Biochemist: An arginine on a loop of this Mycobacteriales hydrolase meets a 64-residue minibinder. What holds the pair together?

Target: MNAGALIAGTAGAPTVMLIHGLASSYRVWDRVVPKIEQGADIVAAQLESEHSIERDADDAAALLRSPAVIVGHSRGGLVATALAERHPELVSALLLLCPPWSLASRLSARTPIERVLALPGVGELIWAMASPERQRAAQQSAFGPSVSVPDQFVDDLRARGRRNFVRSTQAIDTYLGARTLADRLTSLPVPTELVVGGLDARVASPAREFASVRHATVRVLPRVGHTPPWEAPDMVAEAIGRTLRSTTSATSSCNAASFGRDNTRLPGPQPLTRPYPTTNGMDHEDL

Starting binder: MYRPLKFPYEGNEKLIELVLEYFGNHPEEDDVVFLELKKDYFIIHFKKGYREDVEKLIKESRKR

Structural biologist: That arginine, target R223, forms a salt bridge with binder D30 and hydrogen bonds with the backbone of G24 and H26. Binder L35 and L37 pair, backbone to backbone, with target strand residues V220 and V218. Every structure, gain and loss here is a computational estimate, not a measurement. The baseline is the best design so far.

Biochemist: How would binding shift if the binder took on H26M and L37A?

Structural biologist: It would likely weaken. Both positions keep their backbone bonds, but alanine gives up leucine's packing against target V218 and V220, and binder G24 loses its bond to target R223. Either loss could contribute.

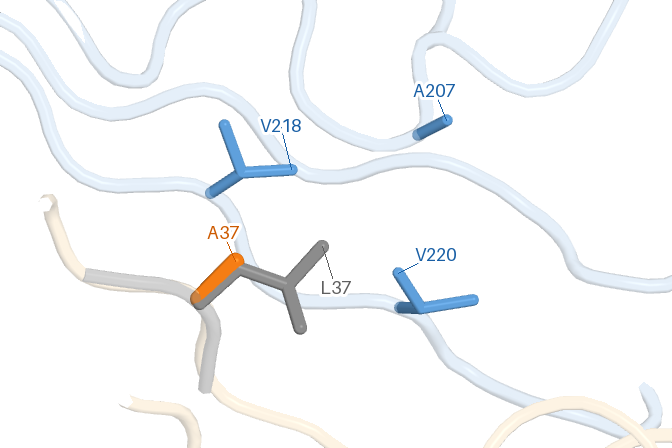
Binder L37A, with the old side chain gray, the new one orange, and target A207, V218 and V220 blue. Dashes in these pictures mark polar contacts in a single prediction; the discussion ignores those that don't recur across predictions.

Biochemist: Is the F23Y, D30S version a better binder than the baseline?

Structural biologist: No, it is predicted to be poorer. Tyrosine still rests on target P222, but serine cannot form the salt bridge to R223. The binder shifts, and its E36 gains a bridge to target R219, apparently without compensating.

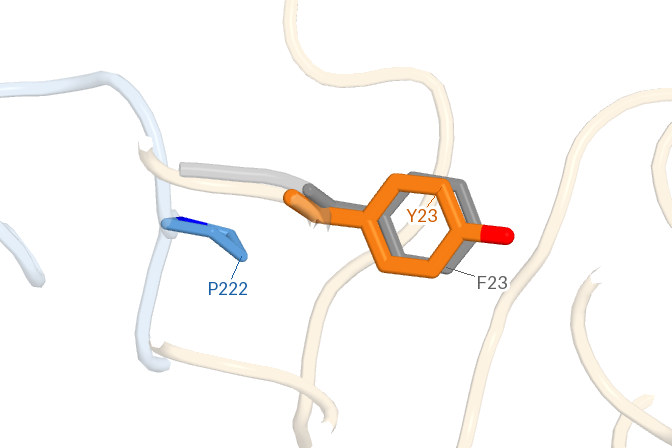
Binder F23Y beside target P222.

Biochemist: What is the net effect of P27Y, F34W and L37Y?

Structural biologist: A net loss in predicted binding. Tryptophan keeps phenylalanine's partners, Y27 bonds through its backbone to target R223, and Y37 also reaches target A207. The pose moves, perhaps to fit the larger rings, but the contacts don't explain the loss.

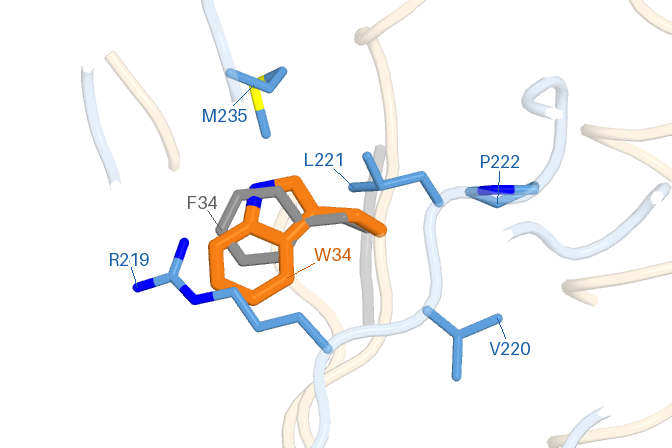
Binder F34W with target R219, L221 and M235.

Biochemist: If F23A and K39N were the only differences, would binding stay the same?

Structural biologist: No, it is expected to fall sharply, and the binder cannot be reliably placed. In the baseline, F23 covers target P222, while K39 contacts target R208 and A211. Removing the ring may uncover a hydrophobic patch, though neither replacement is isolated.

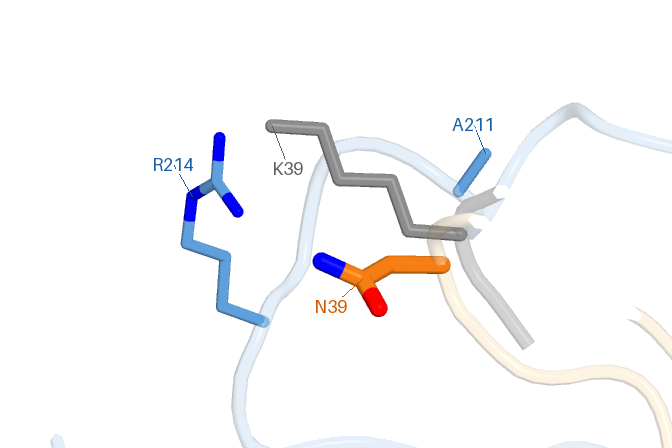
Binder K39N near target A211 and R214.

Biochemist: How would you classify the L20Y, F34D variant?

Structural biologist: Strongly affinity-reducing in the prediction, with no dependable pose. Binder L20 normally sits against target V220 and P222, and F34 against target R219, L221 and M235. Tyrosine may crowd the first surface, while aspartate brings charge to the largely nonpolar second.

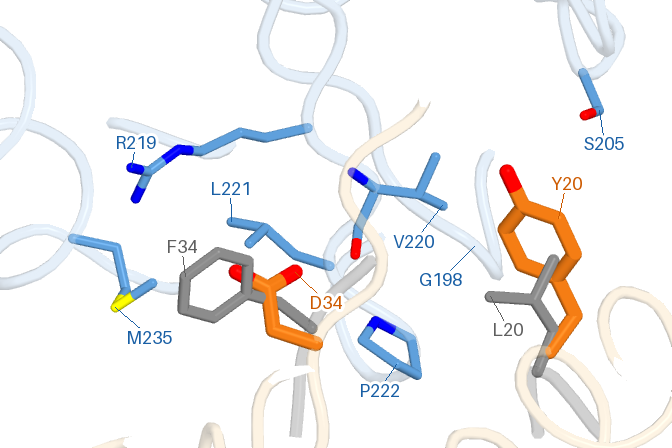
Binder F34D and L20Y, laid onto the earlier pose, with target R219, V220, L221, P222 and M235.

Biochemist: How would binding respond to Y9D, D30W and L35F?

Structural biologist: It would probably weaken greatly. D9 gains a salt bridge to target R208, W30 trades its bridge to target R223 for packing, and F35 meets target V220 and P222. However, the binder shifts, separating L20 from target V220 and K38 from target T217, so the new contacts may cost overall fit.

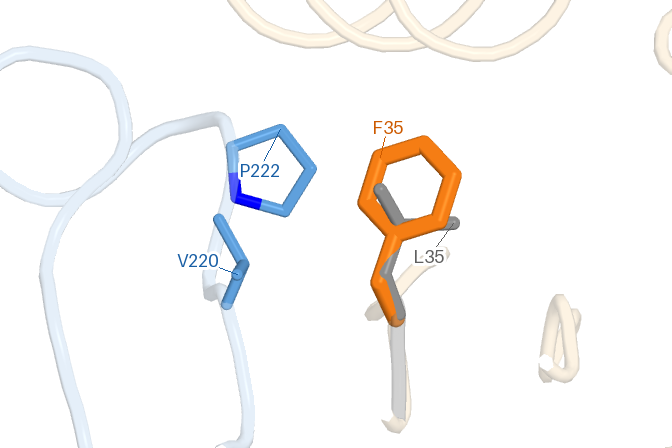
Binder L35F beside target V220 and P222.

Biochemist: Do F23Y, D31E and L35D make a better binder?

Structural biologist: No, the prediction is a much poorer one, without a trustworthy pose. Baseline F23 and D31 touch target P222 and M235, respectively, and L35 pairs with target V220. Aspartate generally suits strands poorly, so it may disrupt that pairing.

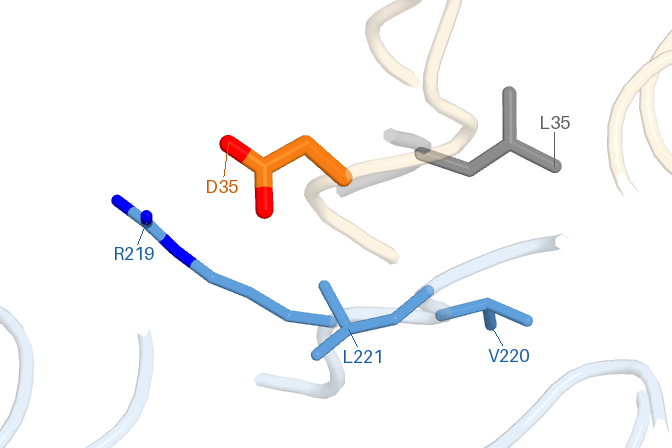
Binder L35D, laid onto the earlier pose, with target R219, V220 and L221.

Biochemist: What is the net effect of L20V with L37I?

Structural biologist: A net gain in predicted binding, making this the baseline. The pose shifts, and the smaller helix residue V20 only grazes target G198, V220 and P222. I37 keeps its bond and packing with target V218 but leaves V220, while binder E36 picks up target T217. Isoleucine suits strands, and valine may give the binder room to settle.

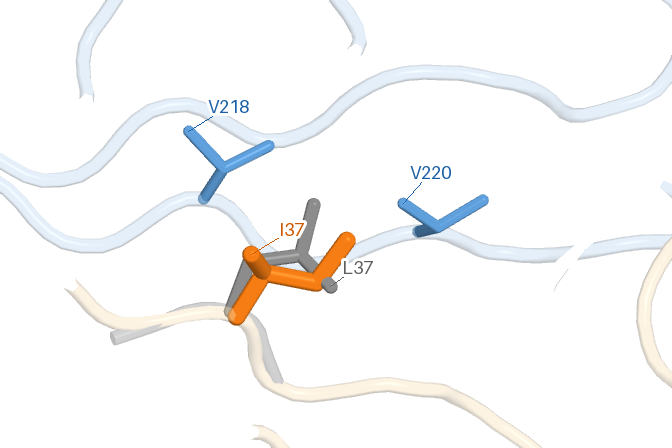
Binder L37I with target V218 and V220, the old binder laid onto the new pose.

Biochemist: Would binding stay the same with V20F, E36F, K38N and H45F?

Structural biologist: No, it would likely drop steeply, and no reliable pose emerges. Baseline E36 and K38 both lean on target T217, whereas H45 has no steady contact. Phenylalanine may overfill position 20, as suspected for tyrosine, but any of the four could contribute.

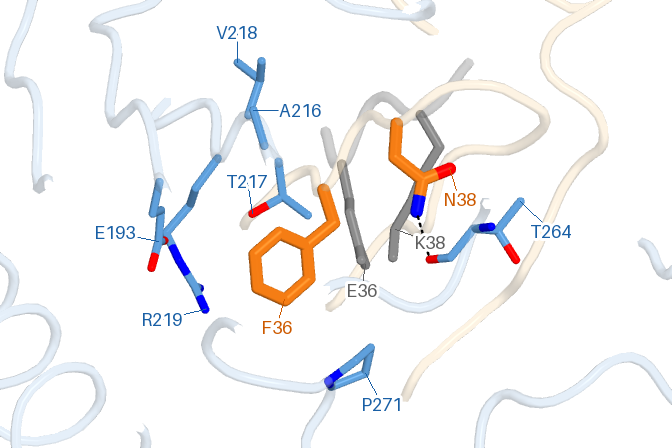
Binder E36F and K38N near target T217, V218 and R219.

Biochemist: How would you classify E28P, D30I, D31S and K39N together?

Structural biologist: Affinity-enhancing, as modelled, and all four loop replacements carry forward. P28 adds a backbone bond to target R223, and I30 packs against that arginine in place of the salt bridge. S31 still touches target M235 but removes a negative charge near D234, plausibly easing repulsion. N39 keeps the backbone bond to target R208, which makes F23A the likelier culprit in its earlier pairing with K39N.

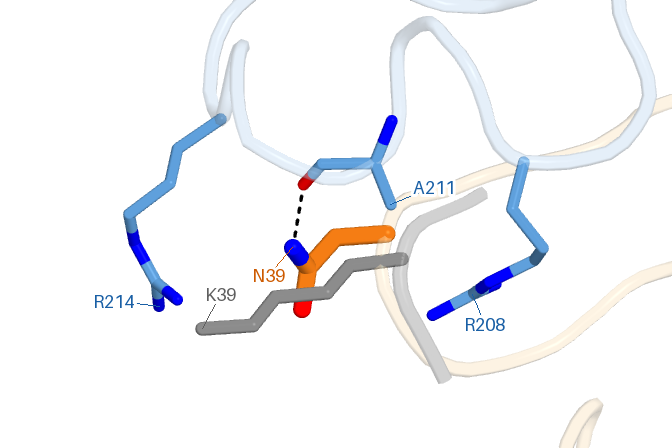
Binder K39N with target R208, A211 and R214.

Biochemist: How would binding shift with Y9L, V20I and E29L?

Structural biologist: It would probably weaken. Positions 9 and 29 keep their contacts, and I20 packs more fully against target G198 and V220. Binder E13 gains a salt bridge to target R208, but N39 loses its bond there, and I37 and K38 lose packing on the target strand. Extra bulk at 20 may disturb the fit.

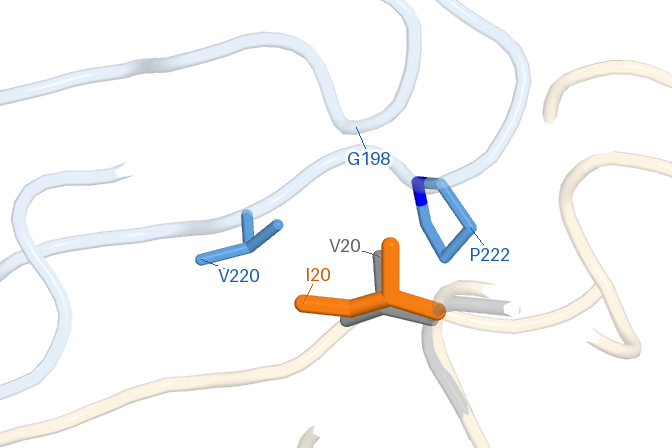
Binder V20I with target G198, V220 and P222.

Biochemist: Is the F34Q, I37F version better than the baseline?

Structural biologist: No, it is expected to bind less well. Q34 adds a hydrogen bond to target R219, and F37 reaches target A207 and V220. Yet binder L35 loses packing on target V220, and N39 its bond to target R208. As with tyrosine, a ring at 37 may add contacts without improving fit.

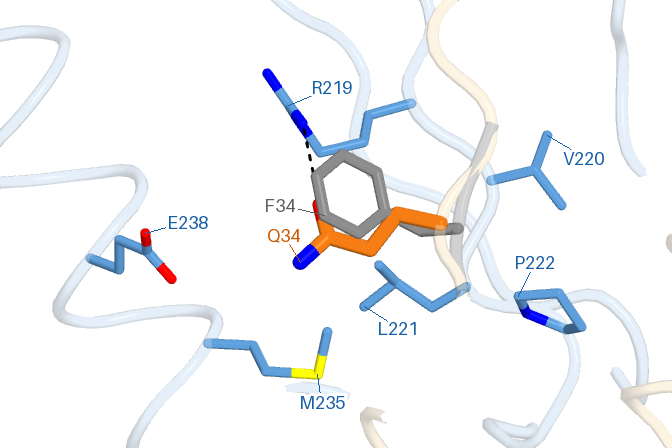
Binder F34Q with target R219, L221 and M235, the old binder laid onto the new pose.

Biochemist: What is the net effect of P27V, F34I and D40G?

Structural biologist: A net gain in computed binding, so this becomes the baseline. V27 retains the backbone bond to target R223, I34 keeps target R219, L221 and M235, and G40 brushes target A211. Binder Y9, E13 and V19 gain contacts while others disappear. Isoleucine may favor the strand, but no single replacement can take the credit.

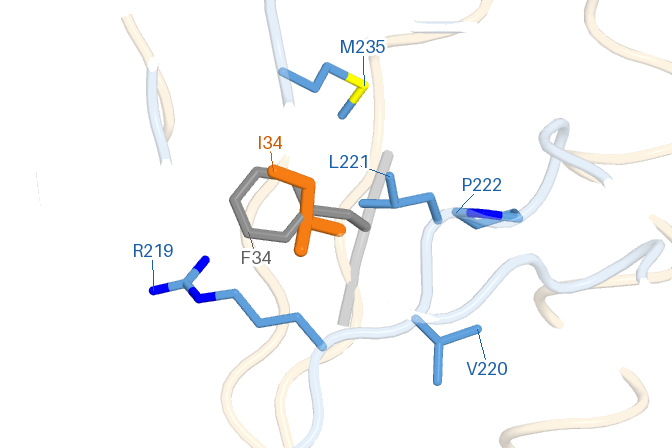
Binder F34I with target R219, L221 and M235.

Biochemist: If I34L and E36W were the only differences, would binding hold steady?

Structural biologist: No, it is predicted to decrease greatly, leaving the pose uncertain. Tryptophan cannot reproduce E36's salt bridge to target R219, and leucine may fit target L221 and M235 less well than isoleucine.

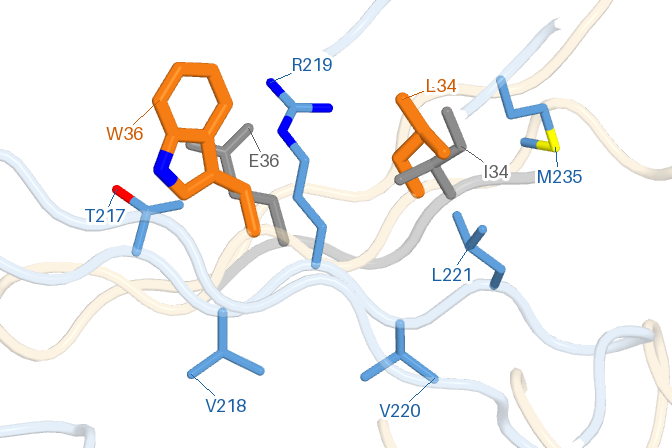
Binder E36W and I34L, laid onto the earlier pose, with target T217, R219, L221 and M235.

Biochemist: Which design is best overall?

Structural biologist: The one carrying L20V, P27V, E28P, D30I, D31S, F34I, L37I, K39N and D40G, predicted to bind far better than the start.

Its sequence: MYRPLKFPYEGNEKLIELVVEYFGNHVPEISVVILEIKNGYFIIHFKKGYREDVEKLIKESRKR

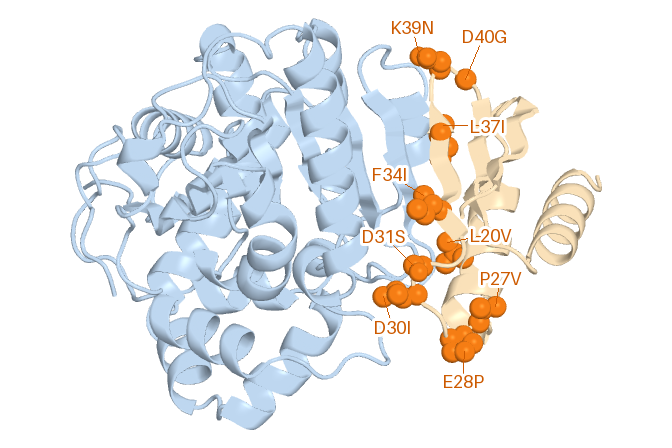
The final complex, with the target pale blue, the binder pale orange, and side chains that differ from the start as orange spheres.

Biochemist: What does this target want from a binder?

Structural biologist: The predictions favor a strand whose positions 35 and 37 pair with target V220 and V218, with isoleucine at 34 and 37, leucine at 35, and glutamate at 36 facing target R219. On the binder's helix, they favor a small valine at 20 and phenylalanine at 23 over target P222. The following loop does best offering backbone bonds to target R223, with isoleucine at 30 and an uncharged residue at 31.

Because the replacements come in groups, individual preferences remain inferences. They point toward avoiding rings at binder positions 20, 36 and 37, aspartate at 34 and 35, and alanine at 23 and 37.